# Substitutions in a nanobody against a RelE/ParE family toxin

Our target was a type II toxin-antitoxin system RelE/ParE family toxin from Bacillota.

Target sequence: MPGKNRLYTVKITETAWTLISHTVFLANVSVPAANKLIDSFVEATDSLASLPERSPWLEHDAIPFQKYRKLLFGKYYLALYQIQENSVYVVAVIDCRQDHTLLP

Starting nanobody, numbered sequentially along the chain: EVQLVESGGGLVQPGGSLRLSCAASGFTIRDSSMAWFRQAPGKEREGVSGIRTRVGFTYYADSVKGRFTISSDNAKNTVYLQMNSLRPEDTAVYYCARFLSSSGDDEPTEDSYYWGKGTLVTVSS

Predicted starting complex, target first:
Amino acid sequence: MPGKNRLYTVKITETAWTLISHTVFLANVSVPAANKLIDSFVEATDSLASLPERSPWLEHDAIPFQKYRKLLFGKYYLALYQIQENSVYVVAVIDCRQDHTLLP
Amino acid sequence: EVQLVESGGGLVQPGGSLRLSCAASGFTIRDSSMAWFRQAPGKEREGVSGIRTRVGFTYYADSVKGRFTISSDNAKNTVYLQMNSLRPEDTAVYYCARFLSSSGDDEPTEDSYYWGKGTLVTVSS
Repeated sequence: MPGKNRLYTVKITETAWTLISHTVFLANVSVPAANKLIDSFVEATDSLASLPERSPWLEHDAIPFQKYRKLLFGKYYLALYQIQENSVYVVAVIDCRQDHTLLP
Repeated sequence: EVQLVESGGGLVQPGGSLRLSCAASGFTIRDSSMAWFRQAPGKEREGVSGIRTRVGFTYYADSVKGRFTISSDNAKNTVYLQMNSLRPEDTAVYYCARFLSSSGDDEPTEDSYYWGKGTLVTVSS
């Protein structure tokens, strides 16, 4: 029962909120495009309340082995998160199309 | 049954202010992305502002940034648009809209929203 069917509390860090906000703002997207992107982010991160171990690890030469898991949303964005006890911490948002050499 | 009822439109002088309300029923705005659009005579409907109400995330068209503020009151199931420093070019029918979704990777279209009936704002001397 524990682990496979339990619900986690999903917590979006201020850093992750800043990153998604910055992405939406600088992309100079229309209101409809912003609606879709934010909705997809919220839906994707809400889904982490169940079975958060399902997602693969982020692999990057500068990142310690198995530090962040990744979840794709909005076609080419990744929500990066960590699982600690009964919580899932969404800590960053990155764009798959860009070189991501600086992560928290 | 889903309904969006806009109110608060009217005639105002340039530089004036109005507050629009969108009372929602048939769904909880707390779990929705909501938006305001406007359509001036002879023009296509354009997005003005949006809000993801559960988290309070807001965004604005460049033409209204700094002058308009979107907000929500989840207890009243209502979205607001505070419009300050109004200009004649803000004259339009203002529509409240609920974002439903868009298929796959497609850009949202008018079918991606449920639309209210609109409220007229006229900015004139």

All the structures and binding effects that follow were predicted by a model, and none was measured in a laboratory.

## 1. Pro108Ile

The first mutant tried Pro108Ile in the binder's CDR3, and predicted binding dropped sharply. The proline had rested against the target's Pro32 and Lys36, about a helical turn apart. With isoleucine, the model could no longer place the binder reliably. Both side chains are nonpolar, so the loss may have come from giving up proline's compact ring or its restraint on the backbone. The starting design remained the parent sequence.

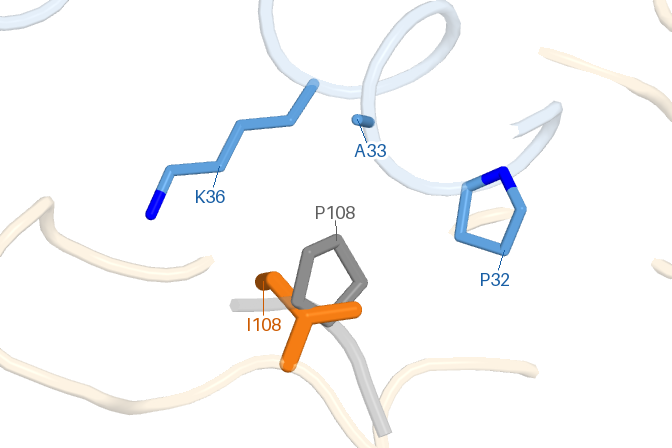
Pro108Ile laid onto the parent pose, with the old side chain gray, the new one orange, and target Pro32, Ala33 and Lys36 blue. Here and below, any dashes link polar atoms that lie close in one sampled model; some don't hold up in repeat predictions, and the text doesn't count them.

## 2. Ser102Leu

The computed verdict on Ser102Leu, also in CDR3, was much worse binding. Serine had formed a hydrogen bond with the target's Lys36, whereas the mutant had no dependable pose. Leucine removed the hydroxyl and added greasy bulk beside a charged residue, and either could have been responsible.

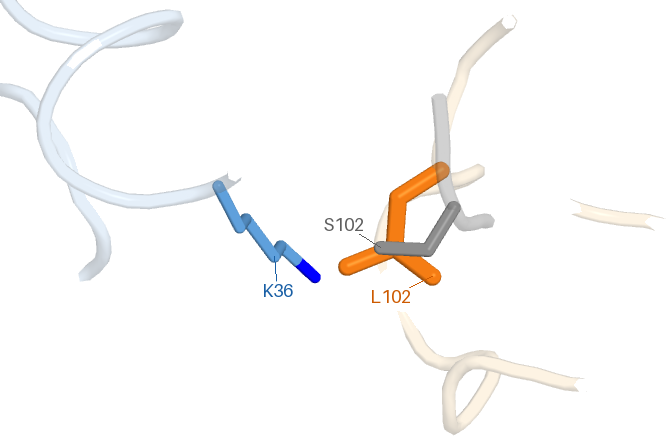
Ser102Leu laid onto the parent pose, beside target Lys36.

## 3. Val55Ile

The consequence of Val55Ile, over in CDR2, was essentially unchanged predicted binding. Valine had leaned on the target's Trp17, and isoleucine did the same. The aromatic surface apparently accepted an extra carbon without rewarding it, and the parent sequence kept its valine.

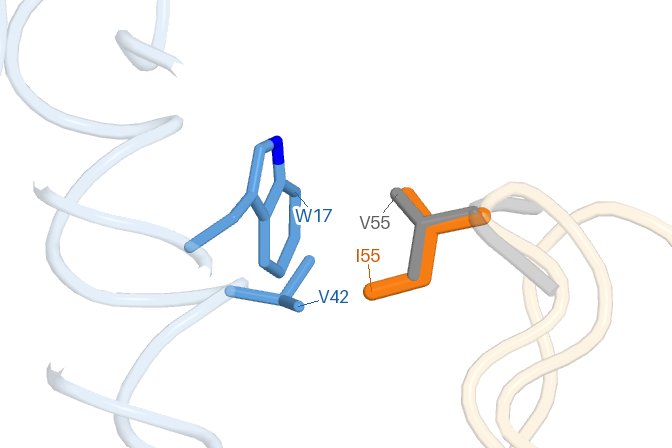
Val55Ile with target Trp17 and Val42.

## 4. Phe99Arg

When Phe99Arg was tried in CDR3, modelled binding fell steeply. Phenylalanine had lain against Asn35, Lys36 and Asp39 on the target helix. You might have expected arginine to pair with that aspartate, but no convincing complex emerged. Perhaps a positive charge was hard to bury so close to the target's Lys36.

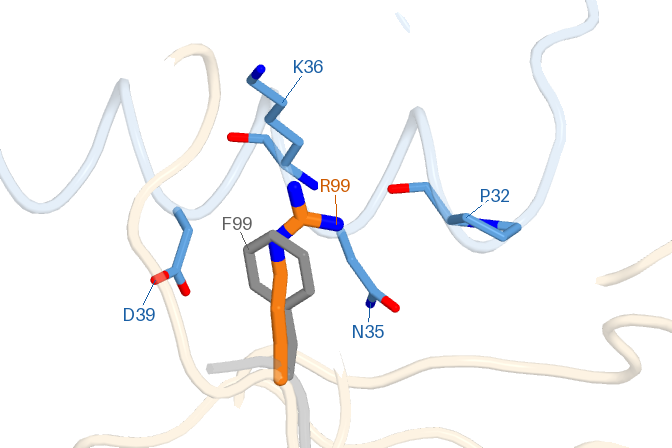
Phe99Arg laid onto the parent pose, with target Pro32, Asn35, Lys36 and Asp39.

## 5. Pro108Asp

For Pro108Asp in the binder, the verdict was far poorer predicted binding. Proline's contact with the target's Pro32 and Lys36 gave way to an uncertain placement. Aspartate could in principle have attracted the lysine, yet it fared like isoleucine, which again suggested that the ring mattered.

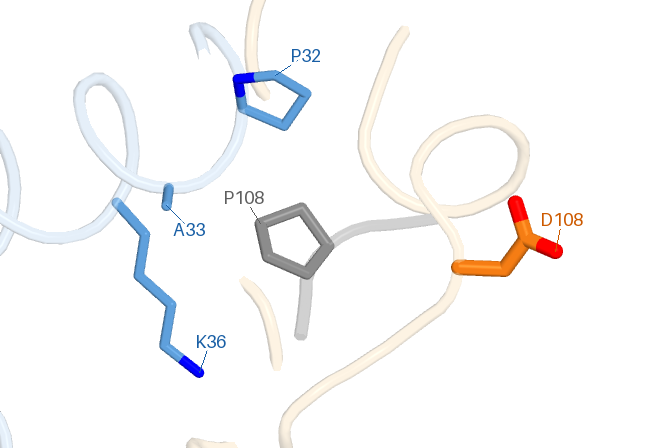
Pro108Asp laid onto the parent pose, near target Pro32, Ala33 and Lys36.

## 6. Ser33Glu

Ser33Glu, in CDR1, resulted in greatly weakened binding in the model. The small serine had been hydrogen-bonded to the target's Asp39, and the mutant found no clear way to dock. Glutamate would have pushed a longer, negative side chain toward another carboxylate, so repulsion and crowding were both plausible causes.

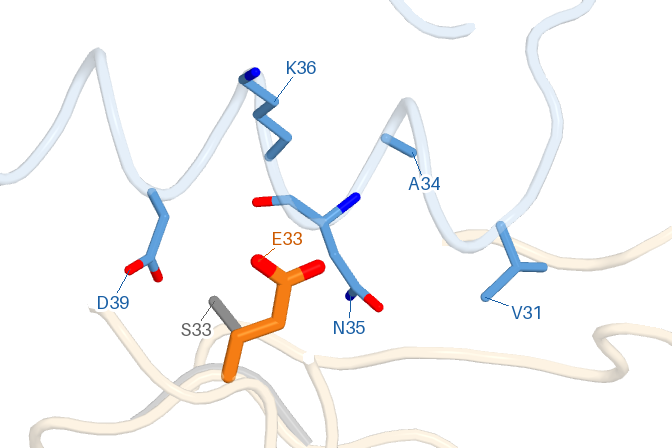
Ser33Glu laid onto the parent pose, with target residues including Asn35, Lys36 and Asp39.

## 7. Pro108Ser

The next mutant tried Pro108Ser in CDR3, and computed binding dropped a long way. Without the proline against the target's Pro32 and Lys36, the pose became unreliable. Serine is small and neutral, so neither bulk nor charge could explain all the losses here. A need for proline's shape or stiffness could.

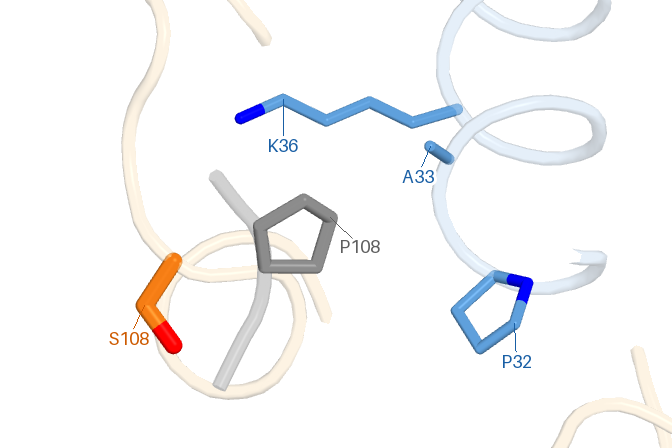
Pro108Ser with target Pro32, Ala33 and Lys36.

## 8. Tyr113Pro

The model's verdict on Tyr113Pro, late in CDR3, was severely worsened binding. Tyrosine had touched the target's Pro32 and made a hydrogen bond to its Asn35. The mutant gave no trustworthy arrangement. Proline offered neither the reach nor the hydroxyl, and it may also have distorted the loop.

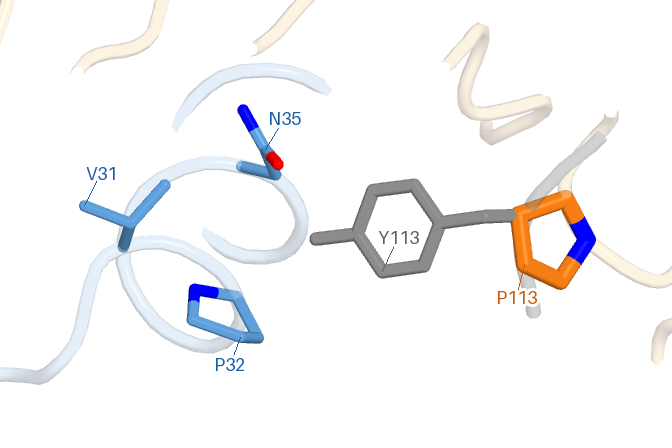
Tyr113Pro laid onto the parent pose, beside target Val31, Pro32 and Asn35.

## 9. Ala35Asp

The consequence of Ala35Asp in the binder's CDR1 was much weaker predicted binding. Alanine had only grazed the target's Val31 and Asn35, yet replacing it left the whole complex in doubt. A likely reading was that this spot had little room or water for a carboxylate. Light contact did not make a position free to change.

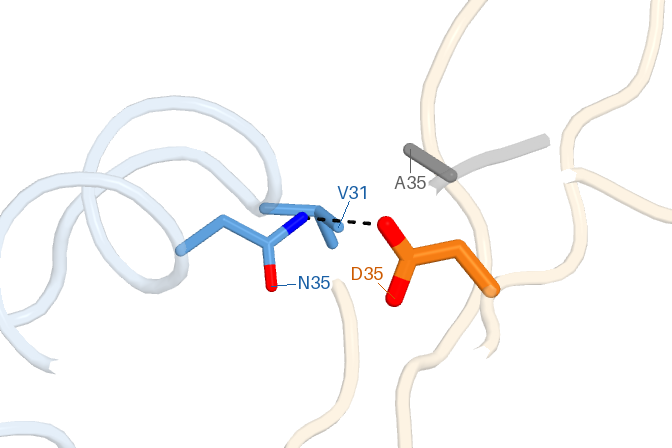
Binder Ala35Asp with target Val31 and Asn35.

## 10. Phe99Leu

With Phe99Leu tried in CDR3, binding rose, according to the model. Leucine covered the same target residues as phenylalanine had: Asn35, Lys36 and Asp39. The differences appeared elsewhere. The binder's Ser33 now packed against target Asp39, its Val55 reached target Val42, and its Phe57 met target Trp17, although its Ser102 lost the hydrogen bond to target Lys36.

Why would a smaller residue help? Possibly it let the nanobody settle closer to the helix while keeping this position nonpolar, as arginine had not. This mutant became the parent sequence.

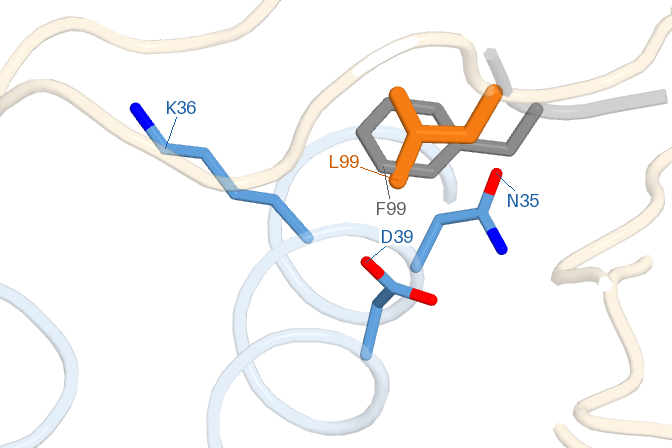
Phe99Leu with target Asn35, Lys36 and Asp39.

## 11. Pro108Ser

The verdict on Pro108Ser, now alongside Leu99, was far worse computed binding. Proline had still sat against the target's Pro32 and Lys36 in the new parent sequence, and serine again left the binder without a settled position. The gain from leucine had evidently not made the proline dispensable.

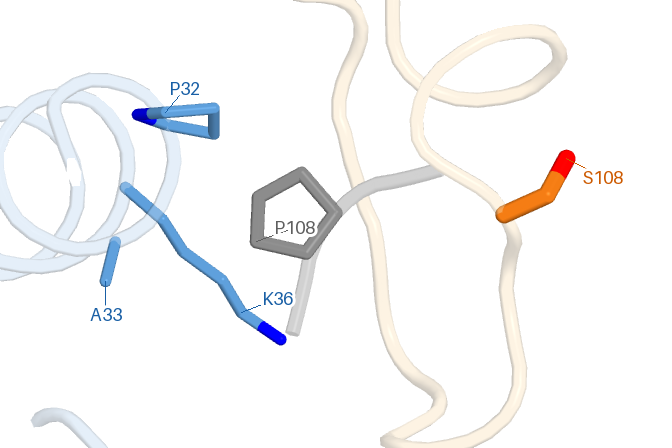
Pro108Ser laid onto the parent pose, facing target Pro32, Ala33 and Lys36.

## 12. Gly104Gln

Gly104Gln, in CDR3, left predicted binding roughly preserved. Glycine's backbone had made a hydrogen bond to the target's Lys36, while glutamine made no consistent contact. The binder's nearby Ser102 also lost its packing against target Lys36 and Asp39, along with its hydrogen bond to Asp39. The contacts did not explain why this cost so little. The substitution was not carried forward.

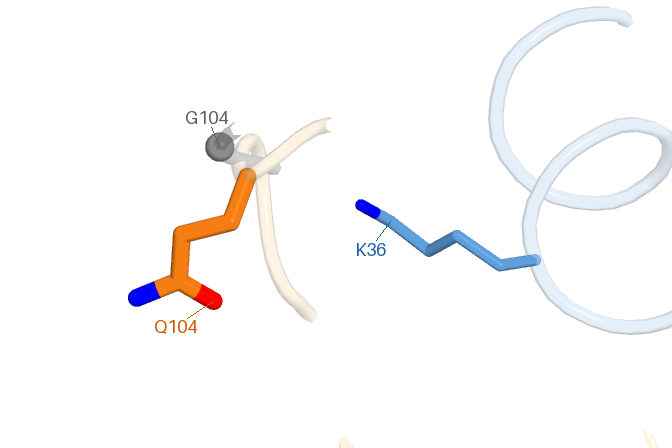
Gly104Gln beside target Lys36.

## 13. Gly104Asn

When Gly104Asn was tried at the same spot, modelled binding held steady. Asparagine retained the backbone hydrogen bond to the target's Lys36, though the binder's Ser102 stopped packing against target Lys36 and Ser40. Since the result was similar with or without that bond, it probably contributed little. Glycine stayed in the parent sequence.

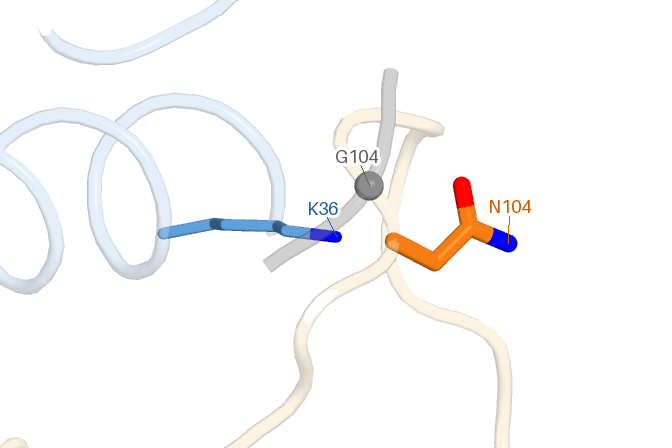
Gly104Asn beside target Lys36.

## 14. Arg52Trp

For Arg52Trp in CDR2, the predicted verdict was a large loss of binding. Arginine had stretched across the target's Ile38 and Val42 and formed salt bridges with its Asp39 and Glu43. With tryptophan, the model could not settle on a complex. A broad, rigid double ring may not have fitted where a flexible chain had.

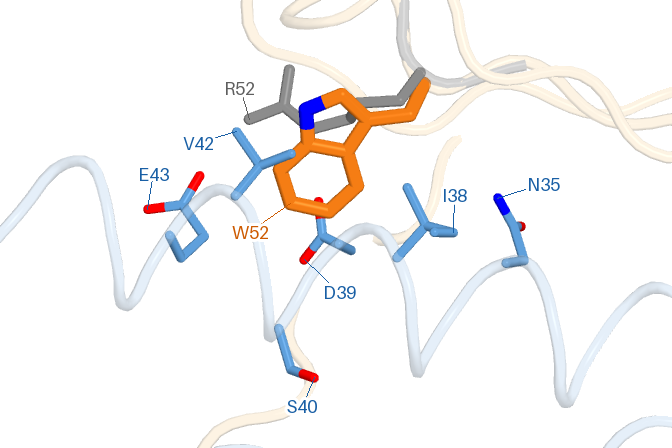
Arg52Trp laid onto the parent pose, with target residues including Ile38, Asp39, Val42 and Glu43.

## 15. Leu99Ile

The consequence of Leu99Ile in CDR3 was drastically weakened computed binding. Leucine had fitted against the target's Asn35, Lys36 and Asp39, but its isomer yielded no credible pose. Isoleucine branches right next to the backbone, whereas leucine and phenylalanine branch one carbon farther out. The position therefore seemed to need a particular shape as well as nonpolar character.

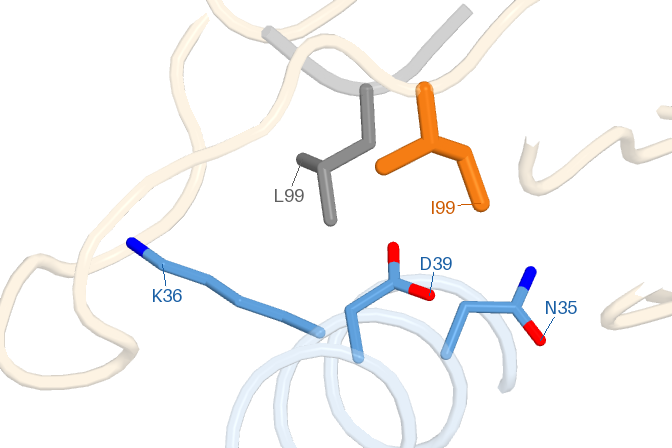
Leu99Ile with target Asn35, Lys36 and Asp39.

## 16. Gly50Lys

Gly50Lys was tried in CDR2, and predicted binding plunged. Glycine had only brushed the target's Val31, and the lysine mutant could not be positioned with confidence. As with the binder's Ala35, being small may have been the residue's contribution, leaving room for the target's nonpolar valine.

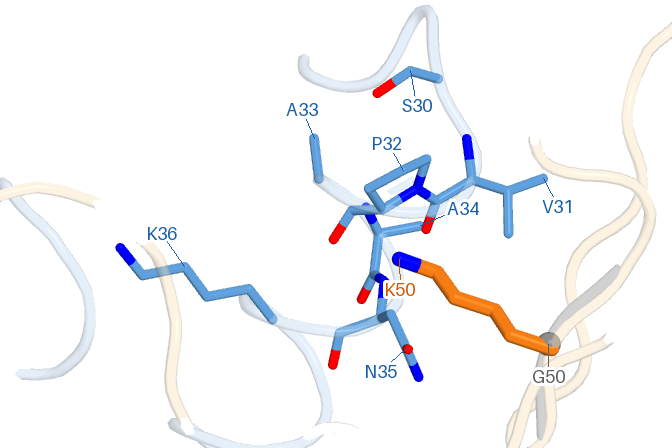
Gly50Lys laid onto the parent pose, with target Ser30 through Lys36.

## 17. Tyr113Leu

The modelled verdict on Tyr113Leu in CDR3 was worse binding. In the parent sequence, tyrosine had both packed against and hydrogen-bonded to the target's Asn35. Leucine touched the target's Val31 instead, and the binder sat in a different pose. Taken with the proline mutant, this suggested that tyrosine's ring and hydroxyl helped set the orientation. Tyrosine was retained.

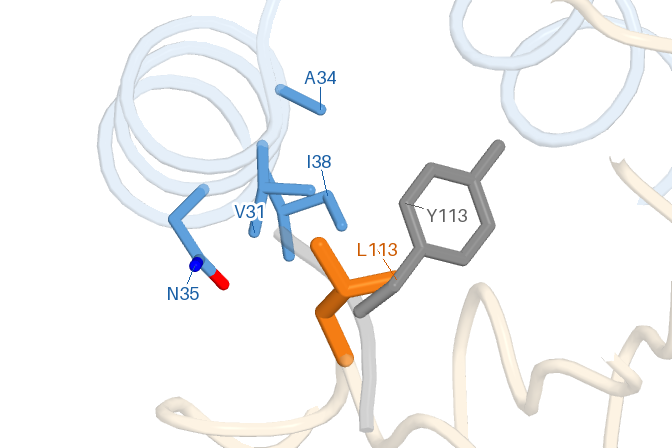
Tyr113Leu, with the old binder laid onto the new pose, near target Val31, Ala34, Asn35 and Ile38.

## 18. Arg52His

Arg52His, in CDR2, resulted in strengthened predicted binding. Histidine kept arginine's contact with the target's Val42, but gave up the one with Ile38 and the salt bridges to Asp39 and Glu43. The binder's Asp31 also came close to the target's Asp46, a like charge.

Those contacts did not account for the gain. One possibility was that a compact ring fitted more easily than either long arginine or bulky tryptophan. The substitution was kept.

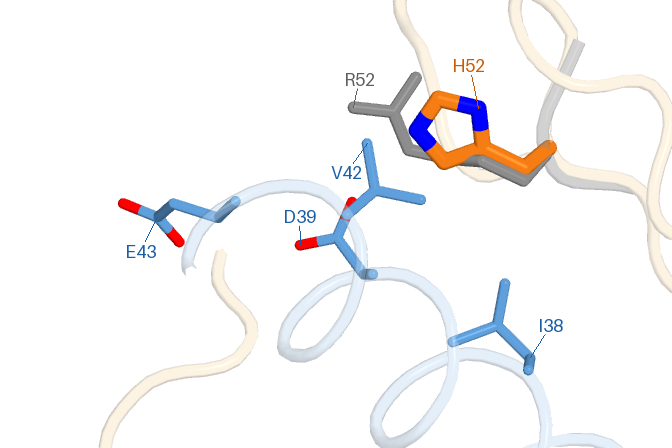
Arg52His with target Ile38, Asp39, Val42 and Glu43.

## What this target wants from a binder

The best design carried Phe99Leu and Arg52His. Its predicted binding was far better than that of the starting nanobody, with moderate confidence in the modelled interface.

Final sequence: EVQLVESGGGLVQPGGSLRLSCAASGFTIRDSSMAWFRQAPGKEREGVSGIHTRVGFTYYADSVKGRFTISSDNAKNTVYLQMNSLRPEDTAVYYCARLLSSSGDDEPTEDSYYWGKGTLVTVSS

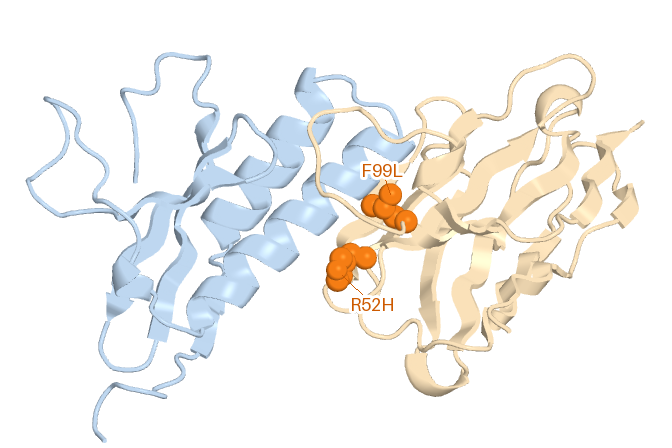
The whole final complex, with the target pale blue, the binder pale orange, and the Phe99Leu and Arg52His side chains as orange spheres.

So what did the predictions favor? They favored a close fit along the target helix from Val31 to Asp46. In CDR3, that meant proline at 108 against target Pro32 and Lys36, tyrosine at 113 bonding to target Asn35, and leucine at 99 over target Asn35, Lys36 and Asp39. The binder's small, polar Ser33 and Ser102 supplied hydrogen bonds to target Asp39, and histidine was the best residue tried at 52, beside target Val42.

CDR2 also covered a nonpolar patch. Valine or isoleucine at 55 suited target Trp17, while the binder's Phe57 and Tyr59 lay across a target surface including Val24, Val31 and Ile38. Those aromatics were never varied, nor were the binder's Phe37 on target Pro32 and its Arg54 paired with target Asp46, so their importance remained untested.

Binder position 104 tolerated glutamine or asparagine, but the predictions argued against replacing Pro108 or Tyr113, putting larger charged residues at 33, 35 or 50, or using leucine at 102, tryptophan at 52, or arginine or isoleucine at 99. Both predicted gains came from smaller side chains, which suggested that, at those positions, fit mattered more than bulk or charge pairing.